Scientist: How does a nanobody grip a surface where small greasy patches lie among charged side chains and exposed backbone? That is the problem at this site on a PRC-barrel domain-containing protein from unclassified Candidatus Altiarchaeales.

The target sequence is: MKATKIIGLNVVDKAGIKVGKISNVELRVPREGNAGMPLASSDINVLSFECSEGLLKKKFKIKPEQIFSVGEYVLLNVKKNEISSE

The starting nanobody is: QVQLVESGGGLVQAGGSLKVSCAASGRTSSLAFMAWFRQAPGKEREFVSGIDRRRKELYADSVKGRFTISRDNTKNTVSLQMDSLKPEDTAVYYCAAFEFGNPDDDDDDDEIYWGQGTQVTVSS

This is the structural model for those sequences.
């Protein structure tokens, strides 16, 4: 799935409560691979997904392990009140 | 507006089977995902199973292999066949329908519609 297709997906918690929409994705990208080798795909990781209720509204930081499913929406395995907010 | 009506709940012995159904009416052309949630007494509502417009199925781990979801897009009906029922499956089962727009739209008009629920009771 392209990252541009993840941006804008609606997020719903495990109880069916709307959380917001995916607004950004935070990645870890090292400067170089191990022992001076080129980067491997395993060196690049998703750290979190930013979820926004809208412009100038509350933002949430969703960890990858909190996601149950990604499709036409993002379904979480946690409740909205269990997500870190900023 | 969309209205959801569940049916097919009841009392069944452990190990038994039951089928619940949900009929959607109204502006159903915008419904992308239909799902079952359940709420046991004293517990929080939880996801059970869902099915998208292309009939891709999703199951909570607790019901996987025992429950089967199906969707009839012509009738706007979603059904949940529940086999090998356990007392812990006792709950009110709610139908939900998700009205999702284009993912690149920052619009807040997407709605989640809920039925009134149907009681499923599994006796030991």
């Amino acid at each position: 799935m392209k990252a541009t297709k993840i941006i804008g997906l609606n997020v719903v918690d495990k109880a069916g409560i709307k959380v917001g929409k995916i607004s950004n994705v935070e990645l870890r990208v090292p400067r170089e691979g191990n022992a001076g080798m080129p980067l491997a795909s395993s060196d690049i990781n998703v750290l979190s997904f930013e979820c926004s209720e809208g412009l100038l509204k509350k933002k949430f930081k969703i960890k990858p392990e909190q996601i149950f499913s990604v499709g036409e929406y993002v379904l979480l395995n946690v409740k909205k009140n269990e997500i870190s907010s900023e | 507006q969309v209205q959801l009506v569940e049916s097919g709940g009841g009392l069944v012995q452990a190990g038994g089977s039951l089928k619940v159904s949900c009929a959607a009416s109204g502006r159903t052309s915008s419904l992308a995902f239909m799902a079952w949630f359940r709420q046991a007494p004293g517990k929080e509502r939880e996801f059970v199973s869902g099915i998208d417009r292309r009939r891709k199925e999703l199951y909570a781990d607790s019901v996987k292999g025992r429950f089967t979801i199906s969707r009839d897009n012509t009738k706007n009906t979603v059904s949940l066949q529940m086999d090998s029922l356990k007392p812990e499956d006792t709950a009110v089962y709610y139908c939900a329908a998700f009205e999702f727009g284009n993912p690149d739209d920052d619009d807040d008009d997407d709605e989640i519609y809920w039925g009134q629920g149907t009681q499923v009771t599994v006796s030991s």

Colleague: It has to cover the nonpolar patches without stranding polar groups. Every structure and outcome here is computed, not measured. Numbering runs sequentially along each chain, with no antibody scheme, and mutations are always in the binder. Each step is compared with the baseline, the best design so far.

Scientist: The first step is L58->S in CDR2, where the leucine rests against the target's F68 and S69. True or false: the variant would outperform the baseline.

Colleague: False, it is predicted to underperform. Serine only grazes those residues, and although binder A32 gains contact with target E72, binder F33 and I112 lose theirs with target Y73 and V12. Serine is probably too small and polar to cover F68.

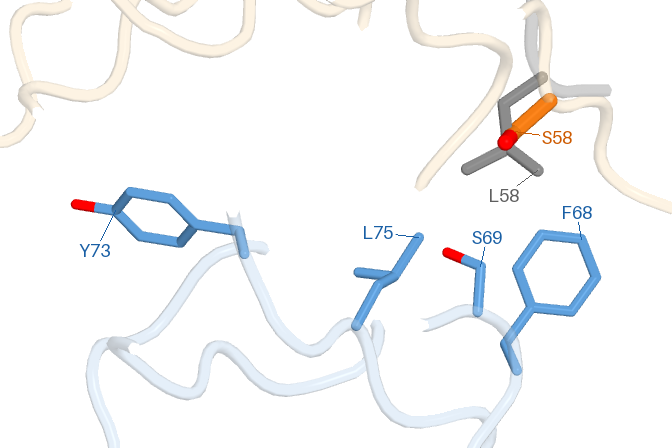
L58->S near target F68, S69, Y73 and L75, with the old side chain gray, the new one orange and target residues blue. Each close-up shows one of several predicted models, with close polar atoms joined by dashes; only those that persist from model to model count as bonds in the text.

Scientist: K56 in CDR2 has no lasting contact with the target. Before K56->R goes on an order sheet, does it hurt binding?

Colleague: No, it is predicted to be essentially neutral. Arginine keeps the charge and finds no partner either, so lysine stays.

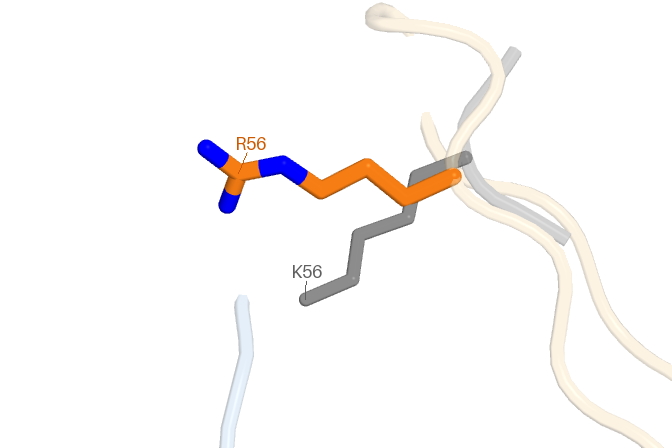
K56->R, with no target residue close enough to draw.

Scientist: D104 in CDR3 also makes no persistent contact. Rank D104->E against the baseline: which binds more strongly?

Colleague: Neither; they look equivalent in the predictions. The longer acid still engages nothing, and the baseline stands.

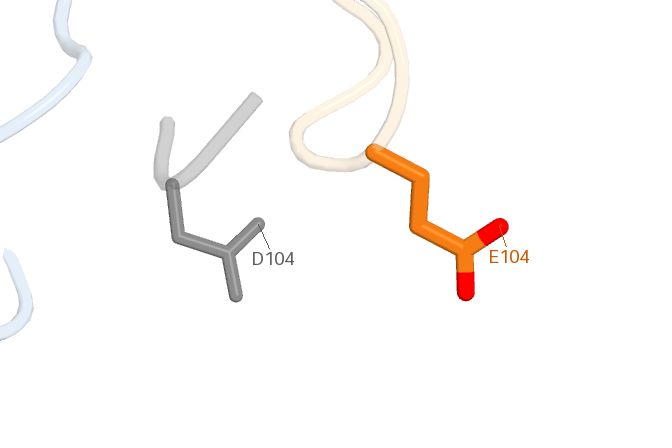
D104->E, with the old binder laid onto the new pose and no target residue near enough to show.

Scientist: F100 in CDR3 brushes the target's N10, E72 and Y73. Does the F100->K variant bind less or more avidly?

Colleague: More avidly, by prediction, and it becomes the baseline. Lysine holds no stable contact, and binder F33 and I112 slip off target Y73 and V12, so contacts don't explain the gain. Perhaps a positive charge suits the neighborhood of target E72 better than a poorly buried ring.

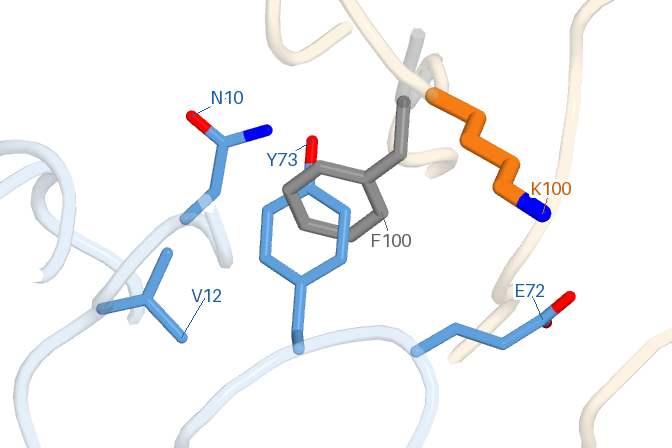
F100->K near target N10, V12, E72 and Y73.

Scientist: D52 in CDR2 sits close to the target's E72, acid beside acid. True or false: D52->T changes binding very little.

Colleague: False; predicted binding deteriorates. Threonine removes the like charge and lightly touches E72, which leaves the loss unexplained. The aspartate may help shape its own loop, and it stays.

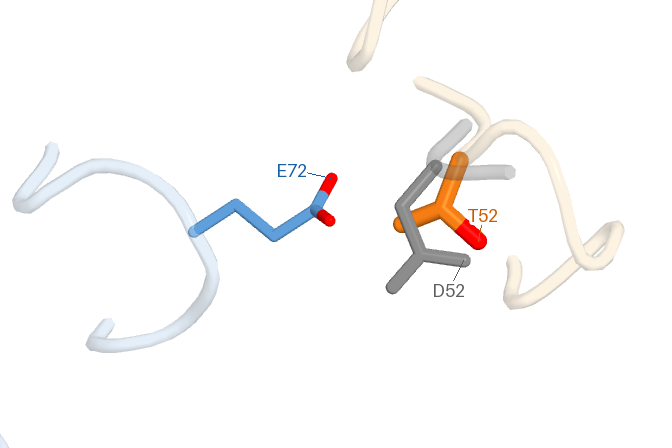
D52->T beside target E72.

Scientist: In this baseline, K56 just skims the target's V70. True or false: K56->R would now come out ahead.

Colleague: False, the two are expected to tie. Arginine makes no regular contact, suggesting that the touch on V70 is worth little.

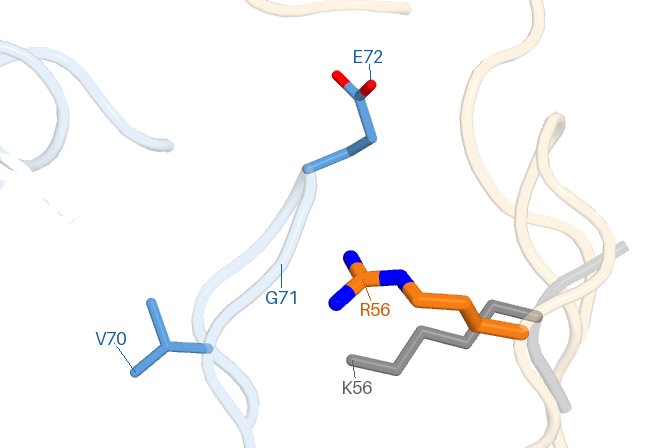
K56->R near target V70, G71 and E72.

Scientist: F98 in CDR3 lies against the target's V12 and Y73. Does F98->N hurt binding?

Colleague: Yes, predicted binding suffers badly, and the variant cannot be placed on the target with any confidence. There are no new contacts to trust, but a small amide presumably cannot replace a ring that covers nonpolar surface.

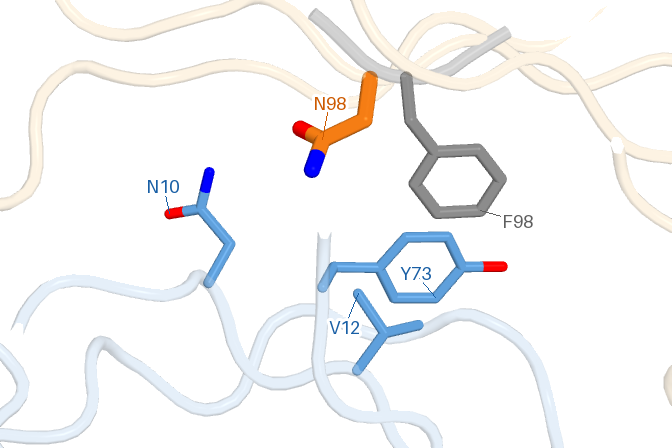
F98->N with target N10, V12 and Y73.

Scientist: Take that same phenylalanine, against target V12 and Y73, and rank F98->Y against the baseline.

Colleague: The baseline is predicted to bind more strongly, though the gap is smaller than with asparagine. Tyrosine keeps both contacts and adds a hydrogen bond to the backbone of target G16. That bond may not repay the cost of stripping water from the hydroxyl. F98 stays.

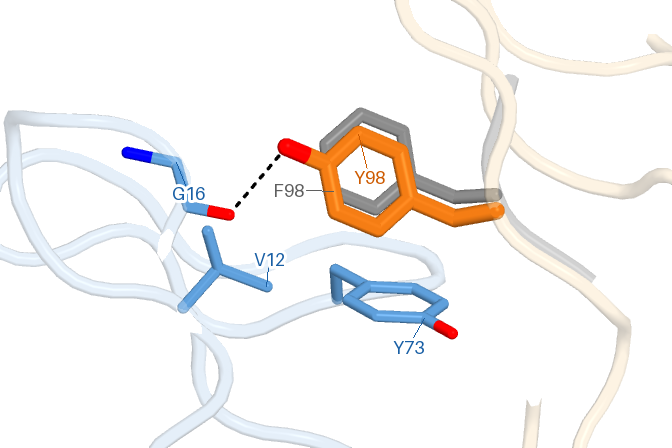
F98->Y with target V12, G16 and Y73.

Scientist: K100 has no fixed partner on the target. Does K100->R bind less or more avidly?

Colleague: Equally avidly, as modelled, so lysine remains. Arginine has no fixed partner either, which fits the idea that charge matters more here than exact shape.

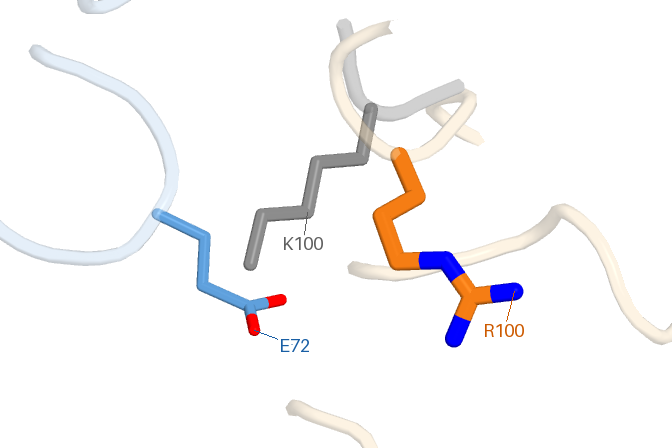
K100->R near target E72.

Scientist: Next door in CDR3, G101 grazes the target's N10 and K21. True or false: G101->K changes binding very little.

Colleague: False; predicted binding improves, and this becomes the baseline, carrying F100->K + G101->K. The new lysine makes no lasting contact, but binder I112 now settles against target Y73. The effect is probably indirect: replacing glycine may restrict the loop, or the charge may offset its long run of aspartates.

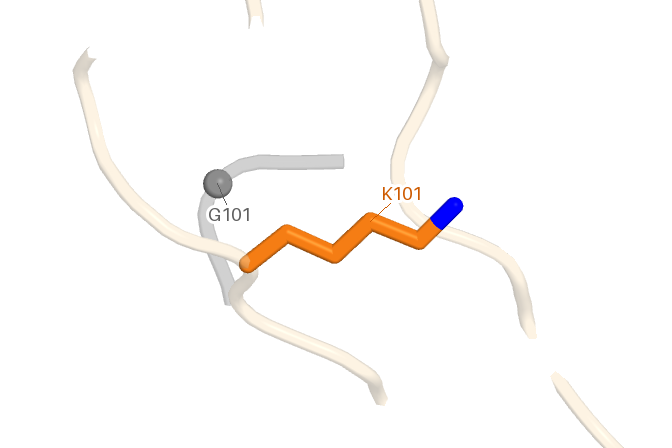
G101->K, with the old binder laid onto the new pose and no target residue within drawing range.

Scientist: D109 in CDR3 forms a salt bridge with the target's K21. True or false: D109->E would beat the baseline.

Colleague: False, the predictions give a tie. Glutamate pairs with target K18 instead, apparently an even trade between two lysines. D109 is retained.

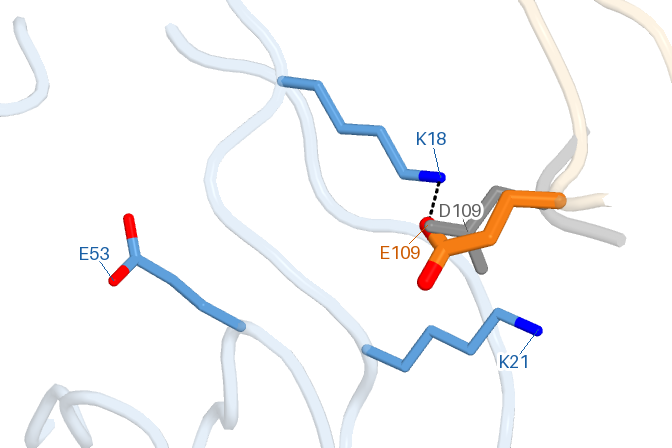
D109->E with target K18, K21 and E53.

Scientist: K100 now lightly touches the target's L9 and E72. Would the reversion K100->F hurt binding?

Colleague: Yes, binding is predicted to suffer. The ring leans on target E72, while binder A32 loses its contact with that residue. A neutral ring is likely a poorer neighbor for a carboxylate than lysine is, even when it makes more contact.

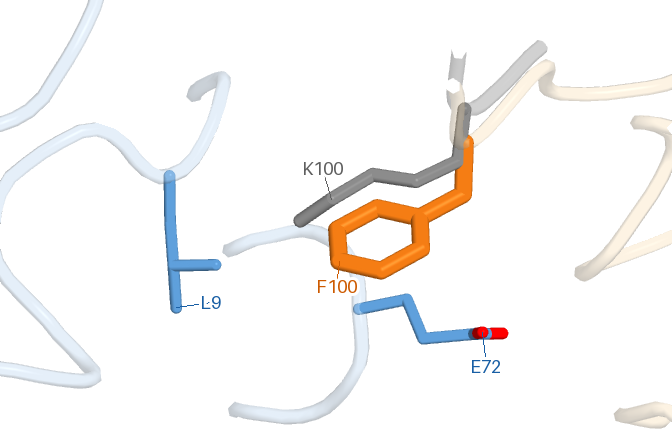
K100->F near target L9 and E72.

Scientist: I112 in CDR3 nestles against the target's K18 and Y73. Which binds more strongly, I112->L or the baseline?

Colleague: The baseline, according to the models. Leucine only brushes target V12 and G16, and a new salt bridge from binder R53 to target E72 does not compensate. The two side chains are isomers, so isoleucine's branching close to the backbone seems important for the fit.

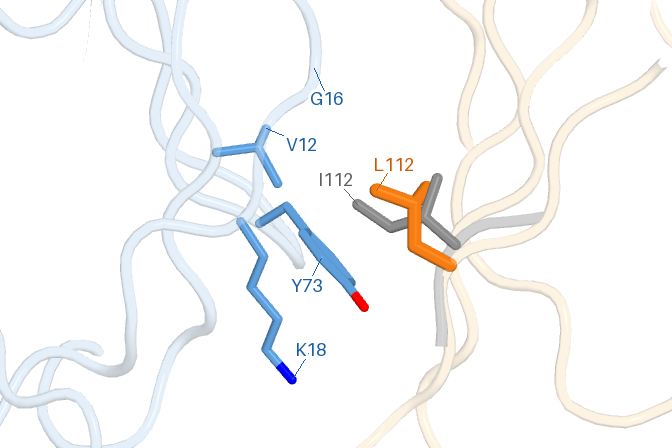
I112->L among target V12, G16, K18 and Y73.

Scientist: D110 in CDR3 hydrogen-bonds to the target's N10 and has a backbone hydrogen bond with target K18. Does D110->A bind less or more avidly?

Colleague: Less avidly, in the prediction. The backbone bond survives, but the N10 bond goes, as does the contact of binder I112 with target Y73. The carboxylate may help position this stretch of the loop.

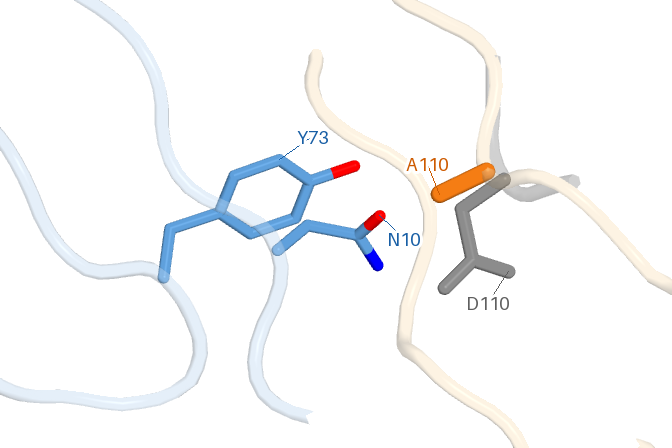
D110->A with target N10 and Y73.

Scientist: Starting again from D110, bonded to target N10 and K18, true or false: D110->Q makes little difference.

Colleague: False; computed binding deteriorates. Glutamine keeps both bonds and lies against target Y73, which binder I112 leaves. Binder D108 gains a backbone hydrogen bond with target K21 and binder D109 a salt bridge with target K18, but binder K101 comes near the like charge of K21. Bonding to N10 is evidently not enough; aspartate's short reach or its charge probably matters too.

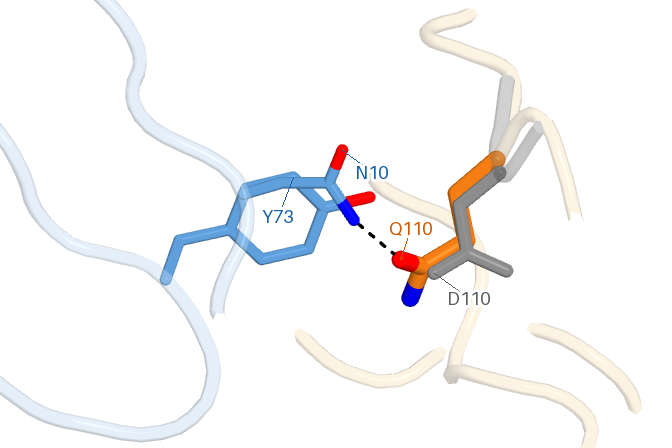
D110->Q with target N10 and Y73.

Scientist: K56 is without a regular target contact in the current baseline. True or false: K56->R would outperform it.

Colleague: False, another predicted tie. Arginine again stays unengaged, and lysine is kept.

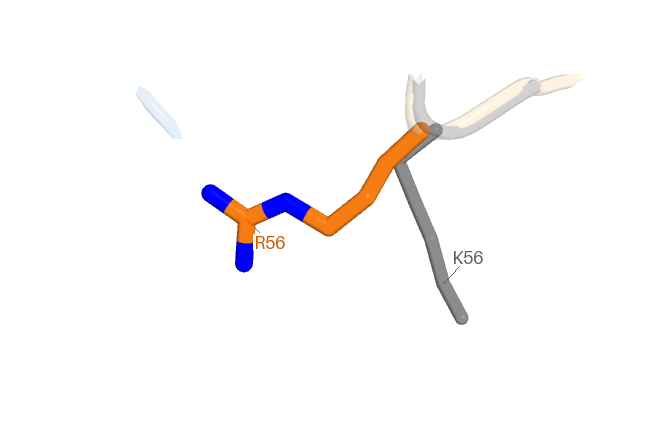
K56->R, with no target residue close enough to appear.

Scientist: E99 in CDR3 makes a backbone hydrogen bond with the target's Y73. Does E99->G hurt binding?

Colleague: Yes, it is expected to. Glycine loses that bond and merely skims Y73. Binder D110 now presses on target N10 and hydrogen-bonds to Y73, while binder I112 shifts from Y73 to target V12. Removing the side chain may let the loop drift into a poorer arrangement.

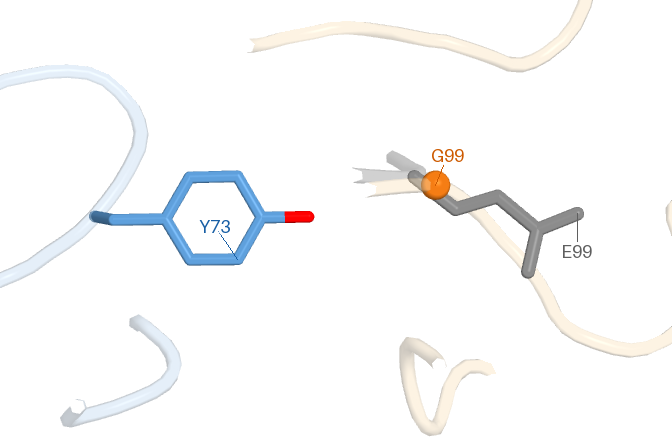
E99->G beside target Y73.

Scientist: With that bond from E99 to target Y73 back in place, rank E99->F against the baseline.

Colleague: The baseline is predicted to be stronger. Phenylalanine preserves the backbone bond and binder D110 gains contact with target N10, yet binder I112 again leaves Y73. Since both replacements fall short, the glutamate side chain itself may help organize the loop.

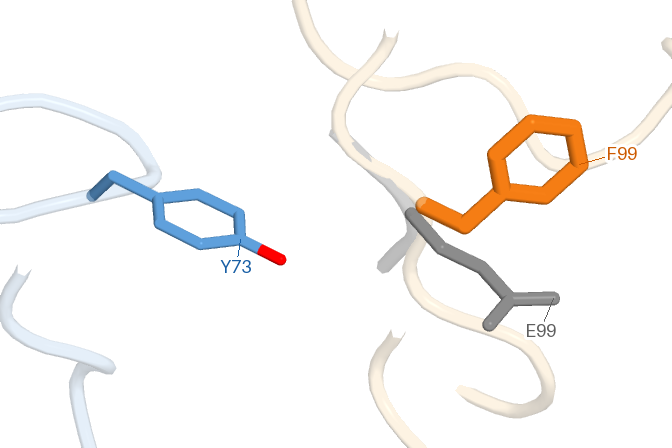
E99->F beside target Y73.

Scientist: Back to K100, with its light touch on the target's L9 and E72. Does K100->Y bind less or more avidly?

Colleague: Less avidly, as modelled. Tyrosine finds no stable contact, and binder I112 loses target Y73, although binder R53 gains a salt bridge with target E72. Both aromatics trail lysine while arginine matches it, which points to a preference for positive charge.

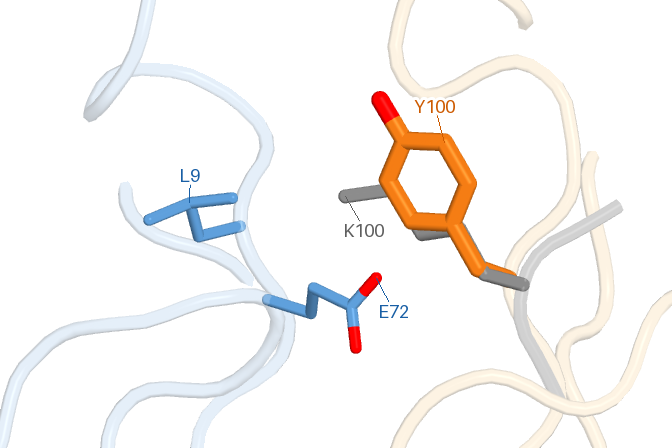
K100->Y near target L9 and E72.

Scientist: Which design is best overall?

Colleague: The one carrying F100->K + G101->K. It is predicted to bind far better than the start, with moderate confidence in the modelled interface.

Its sequence is: QVQLVESGGGLVQAGGSLKVSCAASGRTSSLAFMAWFRQAPGKEREFVSGIDRRRKELYADSVKGRFTISRDNTKNTVSLQMDSLKPEDTAVYYCAAFEKKNPDDDDDDDEIYWGQGTQVTVSS

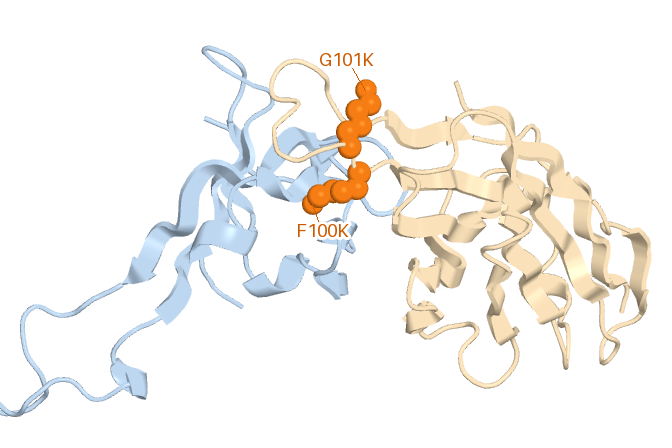
The final complex, with the target pale blue, the binder pale orange and the side chains of F100->K + G101->K as orange spheres.

Scientist: So what does this target want from a binder?

Colleague: The predictions favor well-fitted nonpolar side chains: binder F98 against target V12 and Y73, I112 against target K18 and Y73, and L58 over target F68 and S69. They also favor acids at binder positions 52, 99 and 110, with D110 bonded to target N10, while either acid at 109 can pair with a target lysine. Position 100 does best with a positive residue, and 101 prefers lysine to glycine, though neither needs a firm contact.

The framework supplies the rest, although no step tests it. Binder F37 and W114 cover target G16, R45 bonds to the backbone of target A15, and E44 pairs with target K79. Binder F47 lies on target F68 and L75 and bonds backbone to backbone with target K14.

The models argue against polar groups at binder positions 58 and 98, aromatics at 100, and changes that pull I112 off target Y73. Conservative swaps at 56 and 104 offer nothing, and an extra hydrogen bond or salt bridge is no guarantee of better predicted binding.